# A minibinder for a Sphingomonas STAS/SEC14 domain protein

The target was a STAS/SEC14 domain-containing protein from Sphingomonas.

Target sequence: MNAAFAIETRRDLNLLDVRMAGFFSLDDVARYRAAMTEASRALGGDPGQQRLLCDISEMRIQSQQVVEAFRENMADPLYARRRIAFVVSPTLARTQVQRAMGNRTARLFLAREEAEGWLAEGG

Starting binder: GYIEELAEGMPKIEKEMGRRFQEEAKEKLVEYKEFKRRAMEKGKEKLSEEEYEEDVRNFRKLLKLMVRLSMKDLRQELREELREAEEEEAEAQ

Predicted structure:
């Protein structure tokens, strides 16, 4: 299953709404990073005040090289967000995501509605 | 009572979940092999047979690690459930 992603901006919630699926190559991670940079800029304001909903329930387990590339992106201050919600499947992929996250602004959810509710809290 | 039943049931839960994680790992390995073969066929990756086999071995090791970590997390969750049940019982007295 080839990599796929979609990014939507939700101005009313100051939110980047992302879906991702499949196996990513390093080139796919780079394309995703560029698309996120543009979407964040289009949404406007301070990226650190933006919210991120990232539905990765359709992502496969990624190679260690790809996981490290995603981790490097998350560690970049330019990609800091006020809150980050990951929607994951209850599989080995959940464990990979849990181990890849190192930041307190991110939380894992099994249901999209729960993630949306948490992102809306705290204004 | 409930606490004793929970503690007695924990090894059975661990065994069943371990079986499920191992089966998932087998399925994920098949998916990875198919993905890599298609990437090589389409020219997205150029790997010798030896390089392919090493890549698959590394991914298999990653899956084994994910199973081990998932079991570690499960055991911790079960111990926390038991601890919380014991605390609630003590507080109810």
């Amino acid at each position: 299953m080839n990599a796929a992603f979609a990014i939507e901006t939700r101005r009313d919630l100051n939110l980047l709404d992302v879906r991702m699926a499949g196996f990513f190559s390093l080139d796919d991670v780079a394309r995703y990073r560029a698309a996120m940079t543009e979407a964040s800029r289009a949404l406007g304001g301070d990226p650190g005040q933006q919210r991120l909903l990232c539905d990765i329930s359709e992502m496969r387990i990624q190679s260690q090289q790809v996981v490290e590339a995603f981790r490097e992106n998350m560690a970049d201050p330019l990609y800091a967000r006020r809150r980050i919600a990951f929607v994951v499947s209850p599989t080995l992929a959940r464990t990979q995501v849990q181990r890849a996250m190192g930041n307190r602004t991110a939380r894992l959810f099994l249901a999209r509605e729960e993630a949306e509710g948490w992102l809306a809290e705290g204004g | 009572g409930y606490i004793e039943e929970l503690a007695e049931g924990m090894p059975k839960i661990e065994k069943e979940m371990g079986r499920r994680f191992q089966e998932e790992a087998k399925e994920k390995l098949v998916e990875y092999k198919e993905f890599k073969r298609r990437a090589m066929e389409k020219g997205k990756e150029k790997l010798s047979e030896e390089e392919y086999e090493e890549d698959v071995r590394n991914f298999r090791k990653l899956l084994k690690l994910m199973v081990r970590l998932s079991m570690k997390d499960l055991r911790q969750e079960l111990r926390e459930e038991l601890r919380e049940a014991e605390e609630e019982e003590a507080e109810a007295q």

All structures and effects on binding were computed, and are plausible estimates rather than measurements.

(1) The binder's first helix received valine in place of Ala25, which had grazed target Leu92, and arginine in place of Glu31, which had formed a salt bridge with target Arg60. The predicted outcome was a steep decline in binding from the starting design. No reliable complex emerged. Two facing arginines probably repelled each other, although the bulkier valine may have contributed.

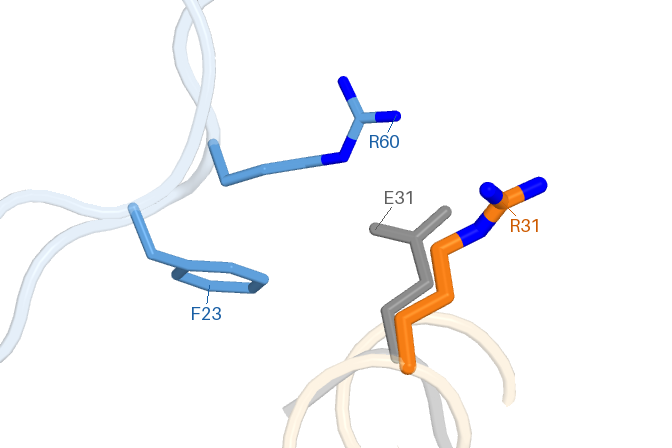
Arginine (orange) in place of Glu31 (gray), overlaid on the earlier pose beside target Phe23 and Arg60 (blue). Throughout, dashed lines are the polar contacts of just the one model drawn; the text goes by what most predictions agree on, which may be fewer bonds.

(2) This mutant had phenylalanine in place of Glu24 and, in the second helix, histidine in place of Ser70. Glu24 had hydrogen-bonded to target Thr91 and the Leu92 backbone, and Ser70 to target Thr95. For predicted binding, the pair was highly detrimental. The binder's placement became uncertain, perhaps because the rings could not reproduce those polar contacts.

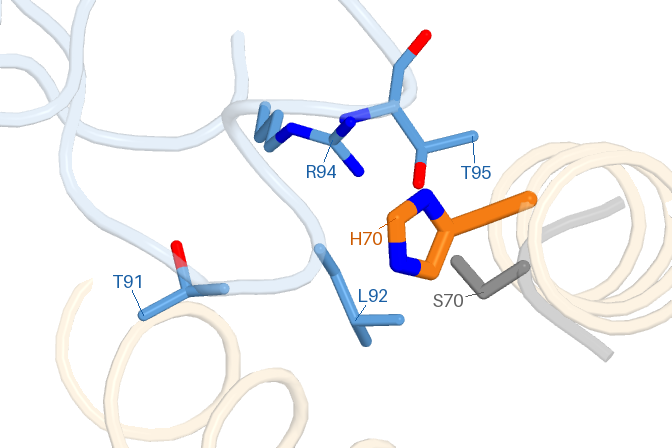
Histidine in place of Ser70, overlaid on the earlier pose near target Arg94 and Thr95.

(3) The first helix took arginine in place of Lys26, which had no lasting target contact, and tyrosine in place of Phe35, which had rested against target Met1 and Phe23. The mutations were predicted to make the binder more potent, and this mutant became the current lead. Tyr35 kept only the Phe23 contact, and binder Glu77 lost its salt bridge to target Arg94. The contacts did not explain the gain, and neither mutation was tested alone.

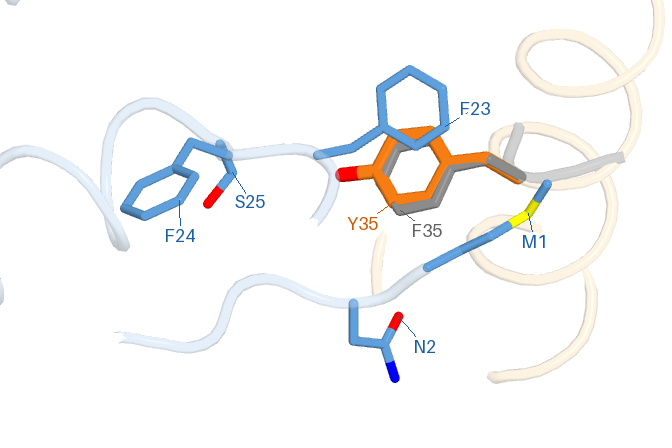
Tyrosine in place of Phe35, with target Met1, Asn2 and Phe23.

(4) The second helix received leucine in place of Phe59, which had lain against target Ile61 and Ser63, and methionine in place of Leu69, which had touched target Arg99. This mutant was predicted to bind far less tightly than the current lead. Both new side chains only skimmed the target, and binder Leu62 lost target Ser63, although the Glu77 salt bridge returned. Leucine may have been too small to replace the ring.

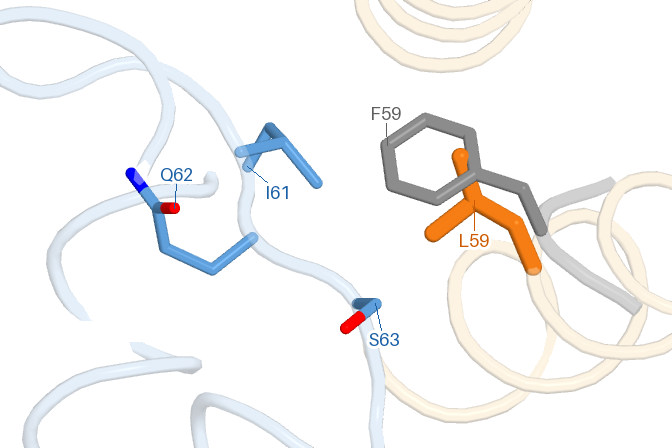
Leucine in place of Phe59, with target Ile61, Gln62 and Ser63.

(5) Aspartate in place of Glu31 accompanied methionine in place of Tyr35. Both old residues had touched target Phe23, and Glu31 had paired with target Arg60. The computed result was a sharp decline in binding, with no dependable arrangement of the chains. Aspartate kept the charge but may have lacked the reach, while methionine gave up an aromatic contact.

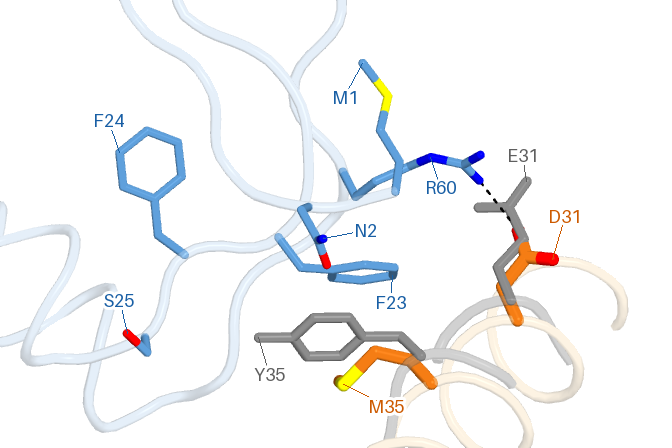
Methionine in place of Tyr35 and aspartate in place of Glu31, with target Phe23 and Arg60.

(6) Proline was put in place of both Tyr32, a first-helix neighbor of target Phe23, and Asp73, a second-helix salt-bridge partner of target Arg99. The mutations were severely detrimental to modelled binding. No convincing complex formed. Proline lacks the backbone hydrogen that helical bonding requires, so it plausibly distorted both helices.

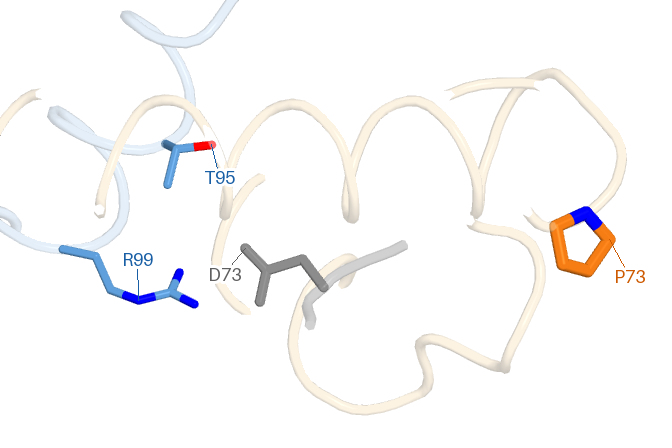
Proline in place of Asp73, overlaid on the earlier pose near target Thr95 and Arg99.

(7) The binder took glutamine in place of Glu24, which had lain against target Thr91 and Leu92, and asparagine in place of Glu31, the partner of target Arg60. The pair was expected to leave it much less potent than the current lead. Its position on the target was unresolved. Both acids had become neutral amides, suggesting that charge mattered at one site or both.

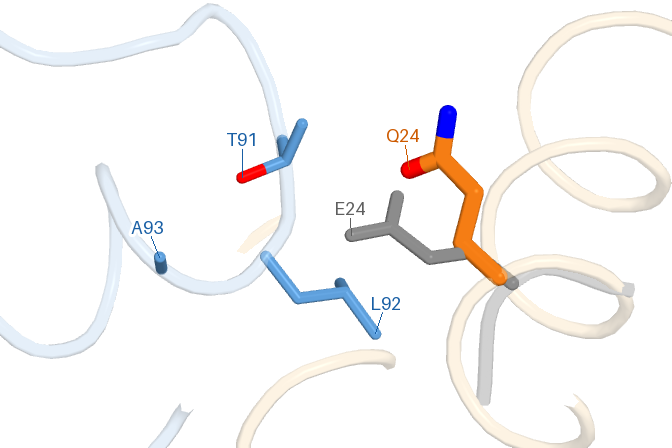
Glutamine in place of Glu24, overlaid on the earlier pose near target Thr91 and Leu92.

(8) Tryptophan stood in place of both Tyr32 and Leu69, which had touched target Phe23 and Arg99, respectively. The mutant was predicted to bind about as tightly as the current lead, which was retained. The tryptophans kept those partners, and Trp69 also reached target Thr95. Binder Met66 traded target Thr95 for Ile61, while binder Phe59 and Leu62 lost target Ser63. Gains and losses may have cancelled.

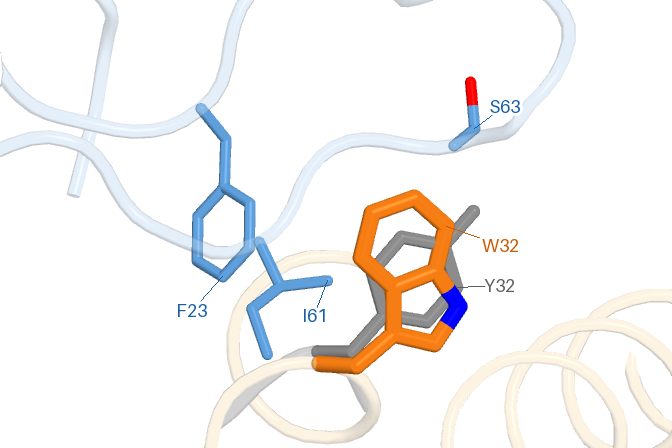
Tryptophan in place of Tyr32, with target Phe23, Ile61 and Ser63.

(9) The second helix received glutamate in place of Met66, which had nestled among target Leu92, Thr95 and Gln96, and alanine in place of Asp73, the partner of target Arg99. Predicted binding fell steeply, and no trustworthy complex was found. Burying a charge and removing a salt bridge were both likely costs.

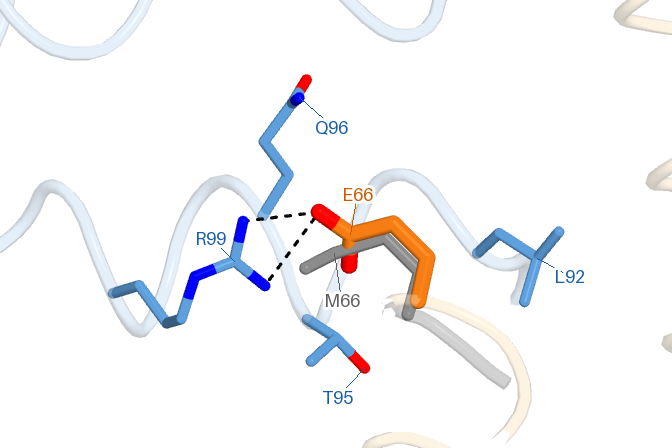
Glutamate in place of Met66, with target Leu92, Thr95 and Gln96.

(10) Lysine in place of Glu24 came with valine in place of Leu62 in the second helix. Glu24 had bonded to the backbone of target Leu92, and Leu62 had touched target Ser63. The combination was strongly detrimental to predicted binding and left the binding mode undefined. Lysine's side chain could not accept a hydrogen bond as glutamate's did, a possible cause, though valine's share was unknown.

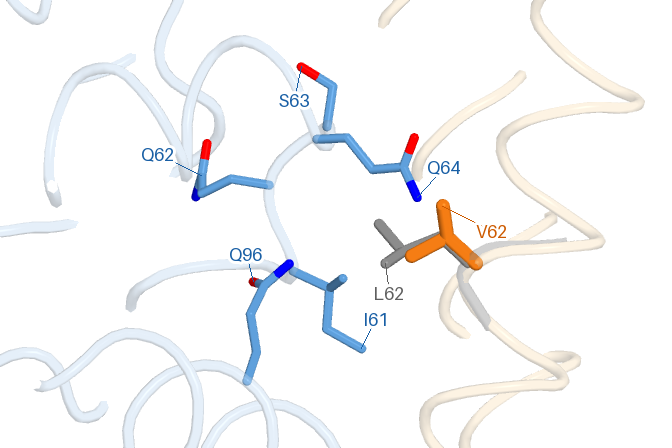
Valine in place of Leu62, overlaid on the earlier pose near target Gln62, Ser63 and Gln64.

(11) This mutant combined leucine in place of Phe59, which had met target Ile61 and Ser63, with isoleucine in place of Ser70, which had hydrogen-bonded to target Thr95. As modelled, the binder became far less potent and could not be placed reliably. Loss of the ring, the hydroxyl or both may have been responsible.

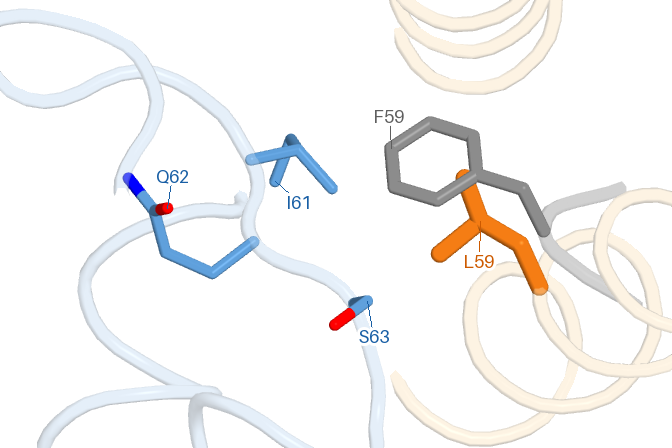
Leucine in place of Phe59, beside target Ile61, Gln62 and Ser63.

(12) The first helix took arginine in place of Glu24, which had engaged target Thr91 and Leu92, and asparagine in place of Glu34, which had no persistent target contact. The mutant was expected to bind much less tightly than the current lead. No clear pose emerged. Charge reversal at the contacting position seemed the likelier cause, but it was not isolated.

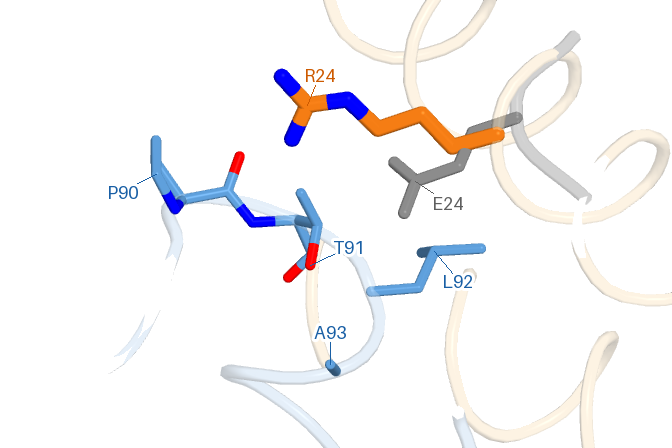
Arginine in place of Glu24, overlaid on the earlier pose near target Thr91 and Leu92.

(13) Glutamate in place of Arg38 accompanied threonine in place of Leu62. Arg38, in the first helix, had no regular partner on the target, whereas Leu62 had leaned on target Ser63. The predicted outcome was an improvement, and the mutant became the current lead. Glu38 also lacked a partner, and Thr62 only brushed target Gln62, Gln64 and Gln96. A small polar residue may have suited those glutamines, or the altered charge may have helped; the contacts did not settle it.

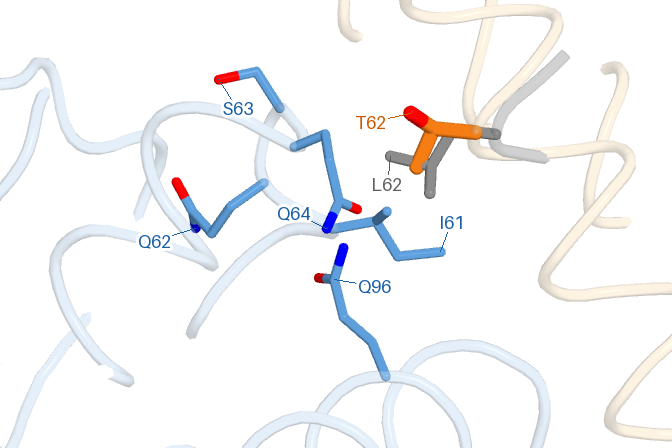
Threonine in place of Leu62, with target Gln62, Ser63, Gln64 and Gln96.

(14) The binder received tryptophan in place of Tyr35, which had touched target Phe23, and glutamate in place of Leu63, which had met target Ile61 from the second helix. For computed binding, the pair was very harmful, and no credible complex remained. A carboxylate was probably a poor neighbor for isoleucine, and the larger ring may have been crowded.

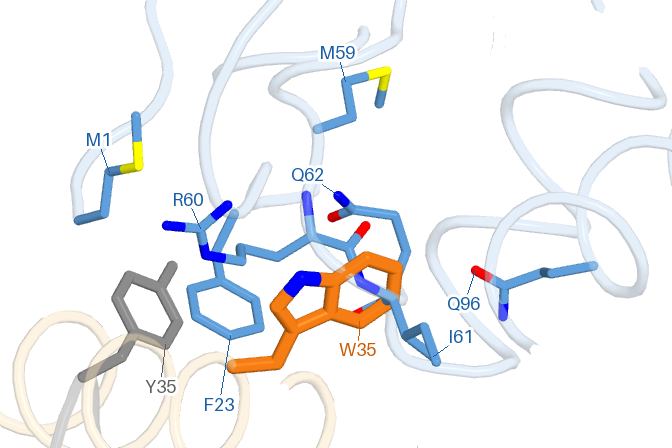
Tryptophan in place of Tyr35, overlaid on the earlier pose near target Met1, Phe23 and Arg60.

(15) The sole mutation was glutamine in place of Lys28, a first-helix residue that had only grazed target Ile61. It was predicted to make the binder more potent and was kept in the current lead. Gln28 lay against target Arg60 and Ile61 and hydrogen-bonded to the Ile61 backbone. Binder Tyr35, Phe59 and Met66 gained contacts with target Asn2, Phe23 and Ile61, respectively, while Glu24 lost a hydrogen bond to target Thr91 and Phe59 left target Ser63. The neutral amide probably approached Arg60 more easily than a positive lysine could.

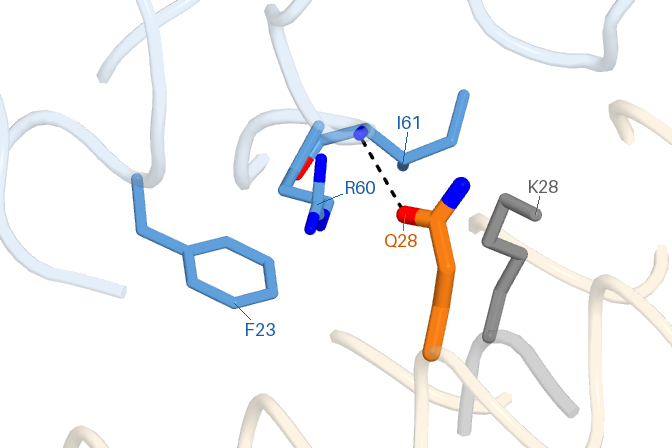
Glutamine in place of Lys28, with target Phe23, Arg60 and Ile61.

(16) The sole mutation was tyrosine in place of Thr62, which had lightly touched target Ile61 and the nearby glutamines. The mutant was predicted to bind less tightly than the current lead. Tyr62 pressed against target Ile61 and Gln64 and hydrogen-bonded to target Gln96, but the contacts just gained by binder Tyr35, Phe59 and Met66 disappeared. The large ring may have won local contacts at the expense of the wider fit.

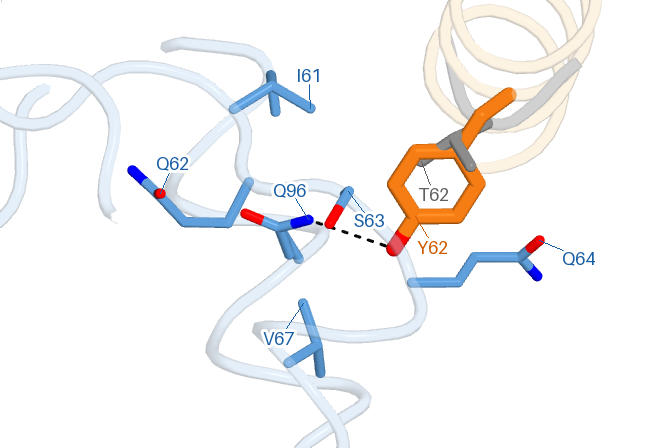
Tyrosine in place of Thr62, with target Ile61, Gln64 and Gln96.

The best design was mutant 15, predicted to bind far better than the starting binder. It carried arginine in place of Lys26, glutamine in place of Lys28, tyrosine in place of Phe35, glutamate in place of Arg38 and threonine in place of Leu62.

Final binder: GYIEELAEGMPKIEKEMGRRFQEEAREQLVEYKEYKREAMEKGKEKLSEEEYEEDVRNFRKTLKLMVRLSMKDLRQELREELREAEEEEAEAQ

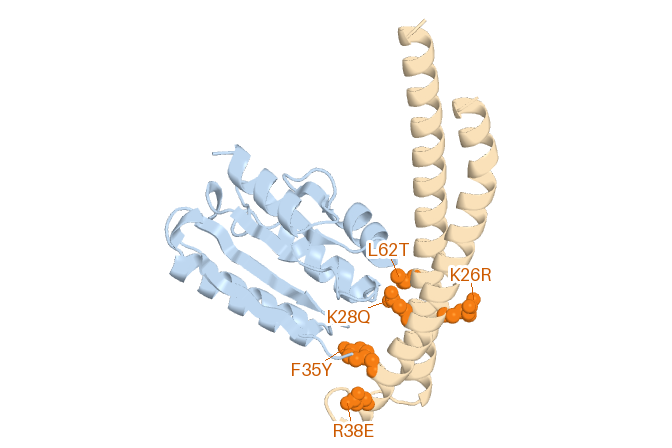
The final complex, with the target pale blue, the binder pale orange and the side chains that differ from the start as orange spheres.

The predictions favored a binder with a nonpolar center. Its aromatic Tyr32, Tyr35 and Phe59 met target Phe23; its Phe59, Leu63 and Met66 covered target Ile61; and its Phe21, Met66 and Val67 surrounded target Leu92. Around these, binder Glu31, Asp73 and Glu77 paired with target Arg60, Arg99 and Arg94, respectively. Hydrogen bonds joined binder Glu24 and Gln28 to the target's loop backbone, and binder Ser70 to target Thr95.

The clearest predicted preferences in the binder were glutamine over lysine at position 28 and small threonine over tyrosine at 62, while tryptophans at 32 and 69 were tolerated together. The other warnings came from paired mutations and were less certain individually: the predictions disfavored replacing the glutamates at 24 and 31, removing the ring at 59, enlarging Ser70, putting charge at 63 or 66, and introducing proline into the helices.